# Substitutions in a minibinder against a lipoyl-binding domain

The binder covers a patch of a bacterial lipoyl-binding domain-containing protein where strands lie beside a short helix. The strands present aromatic and acidic side chains, while the helical stretch mixes hydrophobic and charged ones. Every structure and outcome here is computed, and none rests on a binding measurement.

Target sequence: MTPENLVFDMGKFPAAIPGDRRYCKNHMWCLTDSNGQHRFGFTAYAIRLMQDVYFLEWCVNEGDTIALKQQIGNIETSKATSDLFAPIAGQLTIINGELLKDPSAINADCYTAGWLFEMAGEATNTLSPSEYHAHLTATWENTQRILKGQMHD

Starting binder, 89 residues: MKVFNSREEAKDYLKKELGLKEAEALLLVSVYKVEGGKLYLYDKNGKLLGSAPVFEVKSPNVVFFRANGKKYSIQSSKRDPNKIRIVEL

Computed backbone of the complex, before any changes:
């Protein structure tokens, strides 16, 4: 199947869903290289919900063995703080050091320069782009209700 | 690039690389402000600990400054006043 880029409309904001990678329900994308390394970052949908990332802290180190859903860090945004949890079990291999100098790439370029970390391990329970789009479609109305008054549609 | 996971981990590095007085200021800082091309560092009681020339402001909470012949990024948490990240560029 030829990968197609999808878009999920959050009101007037078109959240891109690139077709070249897989997705997690926690709103991270997963791009796997030929060596089986998985790169993770936030989706445009997640960035729109969080708005501005101000501060990023890791509580794990490169080389660490990580359990599924283990807390690996936290992020502070204009609206709230959020803990970051591992989307898979495995070894944390690389942390994006450029974000430690300046986290703004998370906001500005979430699918490329704004990547967060890489892991080795089995990437189970990931979604295709169309499955992620369907997931957003099924949950967006409730998400809007929770966020009413804080976001543009 | 040097990344530190705690103030204790950063302490010896900062003392060596920045000089003792500047390192102590950075380890004690709770608030910083940028004014007139300078970064001003204060402790939790509002006491001025020191200052350094700024060469770039990337965003409201990400500032690049010079100290002891080296370049650094300083960032702060809104949630925890004791969380300051300092990264050598």
């Amino acid at each position: 199947m030829t990968p197609e880029n999808l878009v999920f409309d959050m009101g007037k904001f078109p959240a891109a869903i690139p077709g070249d990678r897989r997705y997690c329900k926690n709103h991270m994308w997963c791009l796997t290289d030929s060596n089986g390394q998985h790169r993770f970052g936030f989706t445009a949908y997640a960035i729109r919900l969080m708005q501005d990332v101000y501060f990023l802290e890791w509580c794990v180190n490169e080389g660490d063995t990580i359990a599924l859903k283990q807390q690996i860090g936290n992020i502070e945004t204009s609206k709230a703080t959020s803990d970051l949890f591992a989307p898979i079990a495995g070894q944390l291999t690389i942390i994006n050091g450029e974000l430690l100098k300046d986290p703004s790439a998370i906001n500005a370029d979430c699918y490329t320069a704004g990547w967060l970390f890489e892991m080795a391990g089995e990437a189970t329970n990931t979604l295709s782009p169309s499955e992620y789009h369907a997931h957003l479609t099924a949950t967006w109305e409730n998400t809007q209700r929770i966020l009413k008054g804080q976001m543009h549609d | 690039m040097k990344v530190f996971n705690s103030r204790e981990e950063a302490k010896d590095y900062l003392k060596k690389e920045l000089g003792l007085k500047e390192a102590e200021a950075l380890l004690l800082v709770s608030v910083y402000k940028v004014e007139g091309g300078k970064l001003y560092l204060y402790d939790k009681n509002g006491k001025l600990l020191g200052s350094a020339p700024v060469f770039e402001v990337k965003s409201p909470n990400v500032v690049f400054f010079r100290a002891n012949g080296k370049k650094y990024s300083i960032q702060s948490s809104k949630r925890d006043p004791n969380k300051i990240r300092i990264v050598e560029l």

The patch includes the target's strand residues Y54, F55, E57 and E76, and its stretch from L100 to S104. Substitutions always refer to the binder, and each mutant is made from, and compared with, the best design so far.

## S73→Y + K78→R

This mutant is predicted to bind far worse. In the starting design, strand residue S73 lies against target K101 and hydrogen-bonds to its backbone, while loop residue K78 rests on target Y54 and makes a backbone hydrogen bond to target E76. The mutant cannot be placed reliably. Either larger side chain might crowd its site, but their effects cannot be separated.

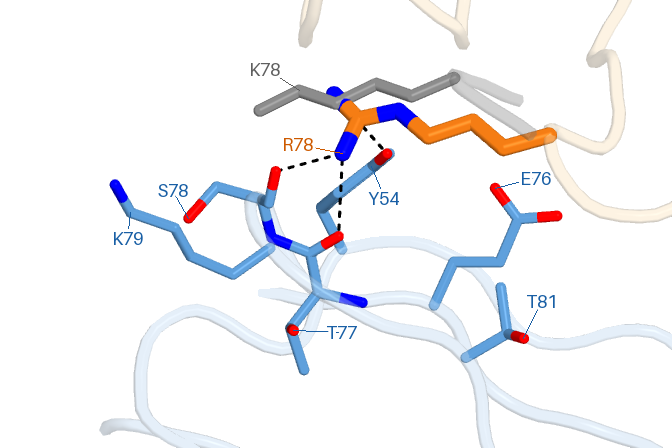
K78→R near target Y54 and E76, with the old side chain gray, the new one orange and target residues blue. Throughout, dashed lines are the polar contacts of just the one model drawn; the text goes by what most predictions agree on, which may be fewer bonds.

## P53→E

The modelled interaction is essentially unchanged. This strand position has no lasting contact with the target as proline or glutamate, although binder V62 shifts from target D102 to P103. The substitution is not kept.

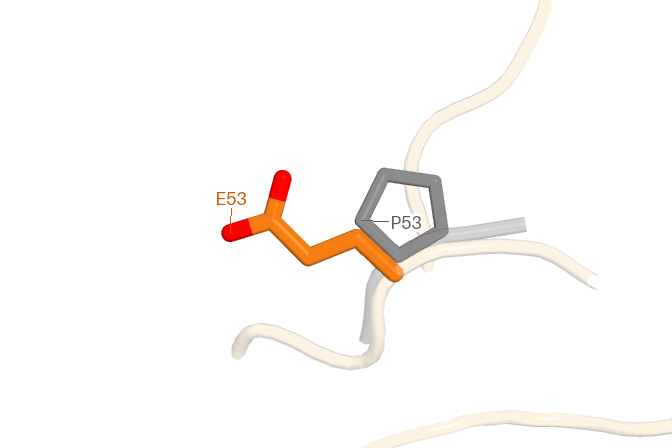
P53→E, with the old binder laid onto the new pose and no target residue close enough to draw.

## F55→I

F55→I is predicted to be tolerated, without benefit. The binder's own F55 sits in a strand, and neither it nor isoleucine steadily touches the target. Binder F64 gains contact with target D102, but the starting design stays.

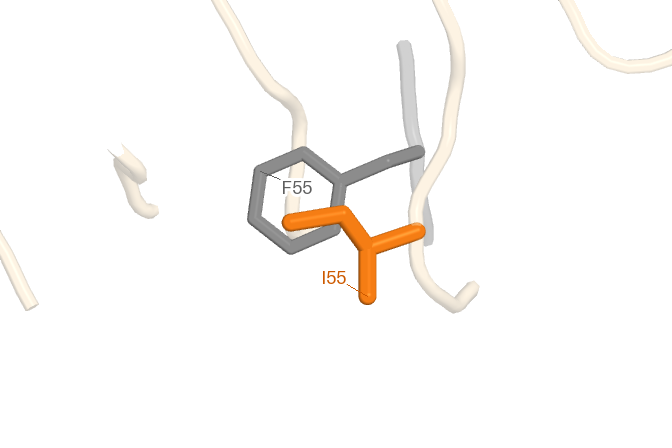
F55→I in the binder, with no target residue near enough to show.

## K58→Y

With tyrosine here, the modelled interaction gets weaker. Strand residue K58 lies against target D102, and the mutant has no dependable pose. A flexible, positive lysine plausibly suits that acidic neighbor better than a neutral ring does.

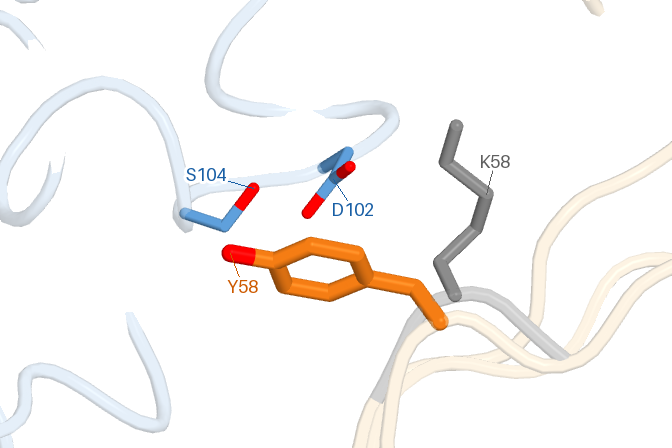
K58→Y near target D102 and S104, with the mutant laid onto the earlier design's pose.

## K58→F + K78→R

The pair is predicted to be severely damaging, and the binder's placement becomes uncertain. Both lysines had target partners, D102 for K58 and Y54 and E76 for K78. An aromatic ring again removes the charge at position 58. K78→R now appears in two large losses, which makes it suspect, but it is never tested alone.

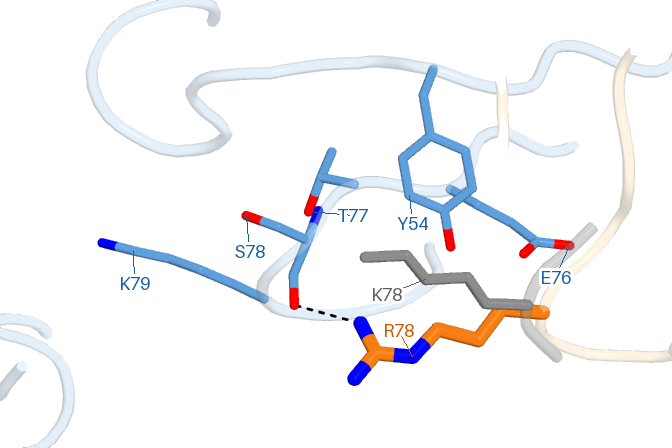
K78→R beside target Y54 and E76 through K79.

## L89→K

This mutant is predicted to bind worse. The binder's terminal L89 leans on target K101, whose long hydrocarbon stem can accommodate a nonpolar partner. With lysine there is no reliable pose, perhaps because two positive side chains would meet.

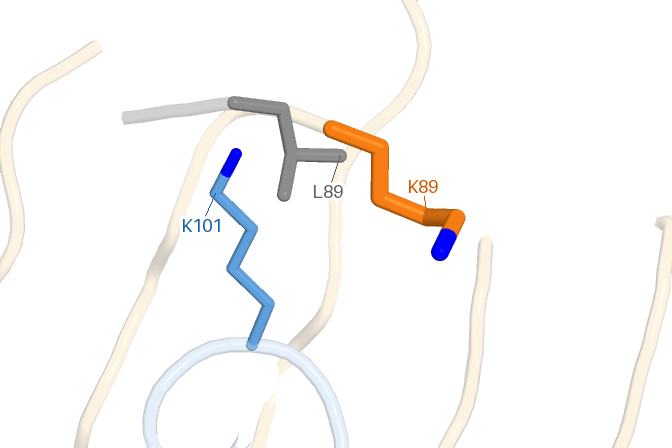
L89→K next to target K101.

## V62→N + S77→H

Together these weaken the modelled interaction and leave the pose in doubt. Strand residue V62 touched target D102, while loop residue S77 sat against target F55 and hydrogen-bonded to E76. Added polarity at 62 or added bulk at 77 could be responsible. The starting design remains the best so far.

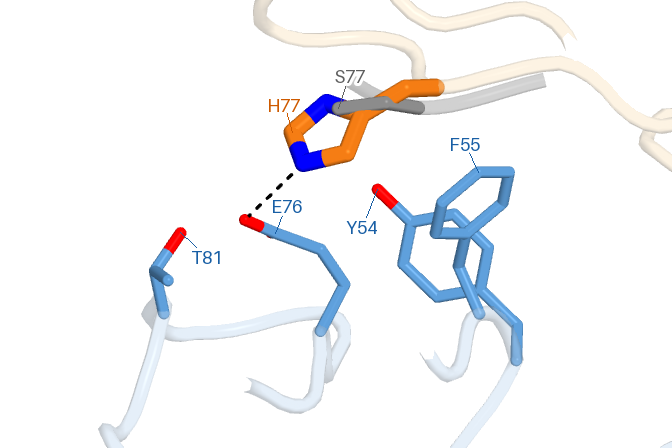
S77→H among target Y54, F55, E76 and T81.

## P53→E + V62→L

This mutant is predicted to bind better, and both substitutions are carried forward. Where valine touched target D102, leucine reaches the rings of target Y54 and P103, natural partners for a hydrophobic side chain. E53 still makes no steady contact and was neutral alone, so leucine is the likely source of the gain.

Other contacts adjust. Binder K58 gains a hydrogen bond to target S104, and binder F64 meets target D102. Meanwhile, binder N61 loses its hydrogen bond to the target Y54 backbone, and binder S73 and K83 no longer lie against target K101 and F55, respectively.

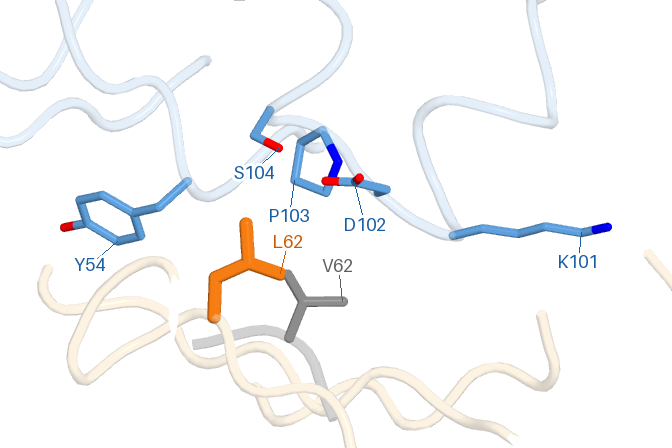
V62→L with target Y54 and K101 through S104.

## V29→N

V29→N is predicted to be advantageous and joins the best design so far. Neither residue at this loop position has a steady target partner, so the contacts do not explain the gain.

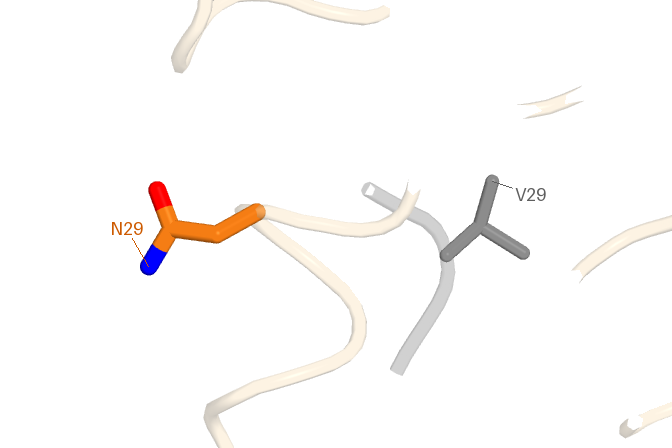
V29→N, with the old binder overlaid on the new pose and no target residue within drawing range.

## L62→R

The modelled interaction gets much weaker, and no trustworthy pose emerges. Arginine puts a long, charged side chain where leucine fitted against target Y54 and P103. Although target D102 is nearby, this site appears to prefer a hydrophobic occupant.

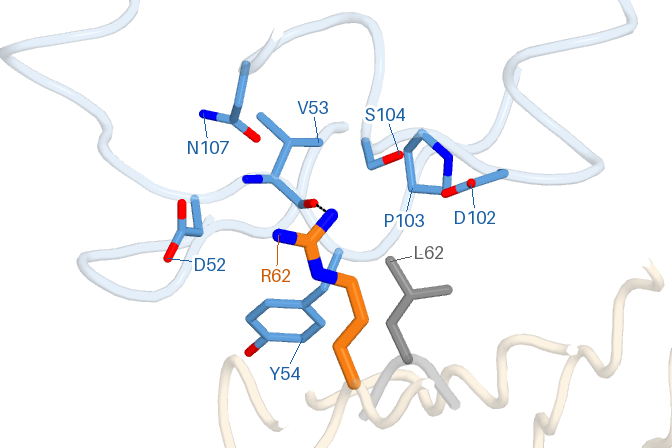
L62→R surrounded by target D52, Y54, D102, P103 and their neighbors.

## F64→L

Leucine at this strand position is predicted to bind worse. F64 rests against target D102, whereas L64 makes no steady contact. The smaller side chain probably cannot span the gap, and phenylalanine stays.

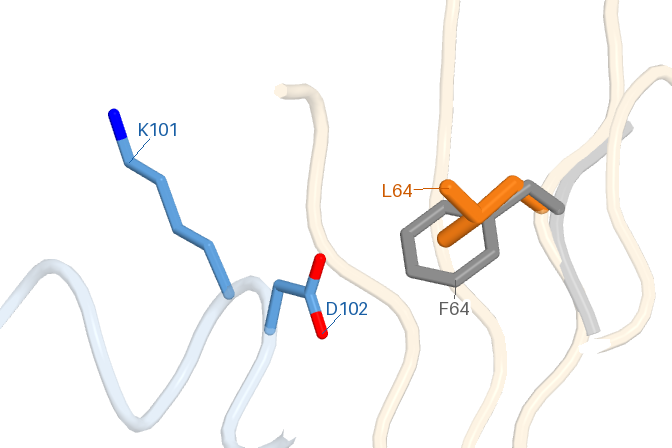
F64→L near target K101 and D102.

## L41→R

Here the modelled interaction gets stronger, and the substitution is kept. This strand position has no persistent target contact before or after, so the interface offers no direct explanation.

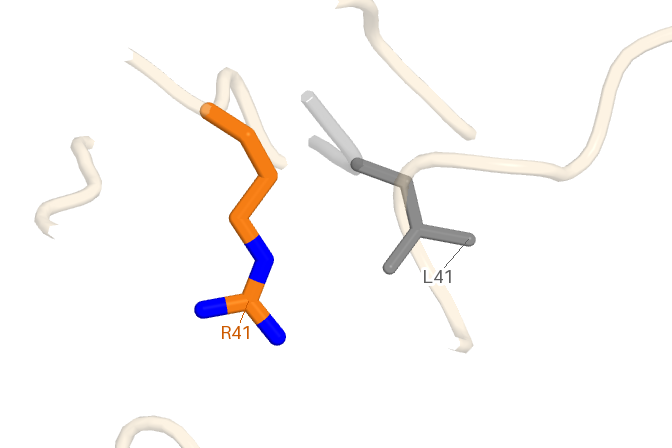
L41→R, with the old binder superposed on the new pose and no target residue close enough to appear.

## S76→K + R85→K

The pair is predicted to be advantageous, and both are carried forward. Strand position 76 only grazes target Y54 and F55, as serine or lysine. On the next strand, K85 does what R85 did, lying against target F55 and hydrogen-bonding to the backbone of target L56. These unchanged contacts do not account for the gain, and neither substitution can be credited alone.

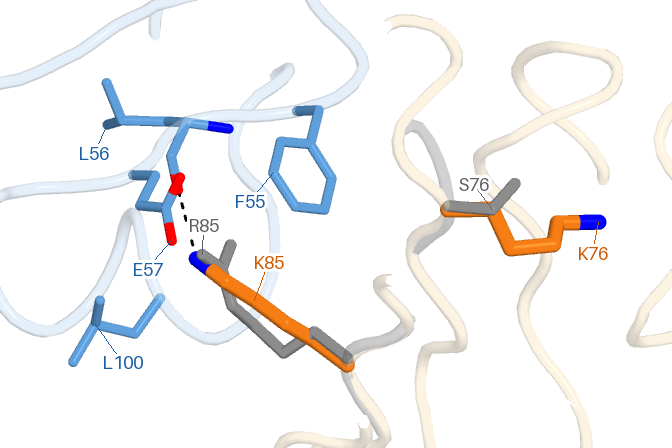
R85→K and S76→K with target F55, L56, E57 and L100.

## K83→G

This mutant is predicted to bind worse. Loop residue K83 lies along target F55 and E57 and forms a salt bridge with E57, while glycine only brushes F55. Binder K58 and K85 pick up contacts with target D102 and E57, respectively, but these apparently cannot make up for the lost side chain. Lysine stays.

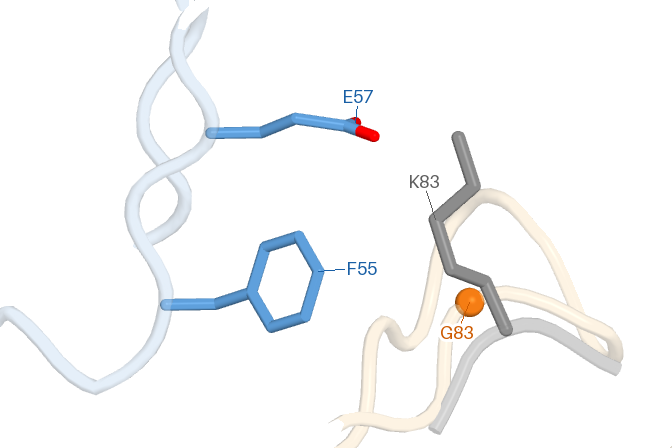
K83→G beside target F55 and E57.

## K76→R

K76→R is predicted to make little difference. Arginine keeps the positive charge and, like lysine, only skims target Y54 and F55. It is not adopted.

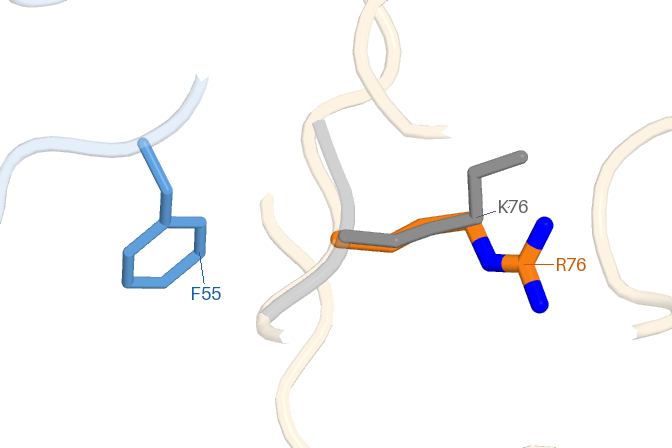
K76→R near target F55.

## The resulting design

The best design overall carries V29→N + L41→R + P53→E + V62→L + S76→K + R85→K. It is predicted to bind far better than the starting design, and its interface is modelled with confidence.

Final binder: MKVFNSREEAKDYLKKELGLKEAEALLLNSVYKVEGGKLYRYDKNGKLLGSAEVFEVKSPNLVFFRANGKKYSIQKSKRDPNKIKIVEL

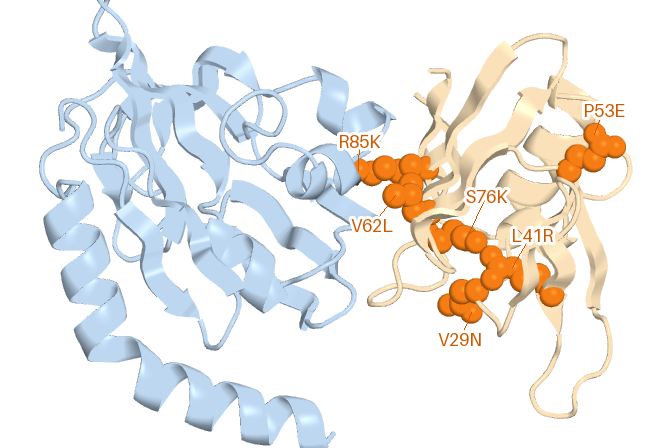
The final complex, with the target pale blue, the binder pale orange and side chains that differ from the start as orange spheres.

## What this target wants from a binder

The predictions favor hydrophobic side chains at the right reach: leucine at binder position 62 against target Y54 and P103, phenylalanine at 64 against target D102, and leucine at 89 against target K101. They also favor lysines facing the target's acids, with binder K58 forming a salt bridge to D102 and binder K83 to E57.

Polar contacts complete the modelled interface. Binder S73 and Q75 hydrogen-bond to the target backbone around L100 and K101, and binder K85 to that of L56. The binder loop from S77 to R79 engages target Y54, F55, E76 and D83. These positions are not tested singly, so their requirements are less certain.

The predictions argue against positive charge at binder positions 62 and 89, an aromatic ring at 58, and smaller side chains at 64 and 83. Larger residues at 73, 77 and 78 deserve caution, though the evidence comes only from paired substitutions. Asparagine at 29 and arginine at 41 are also favored, for reasons the contacts do not reveal.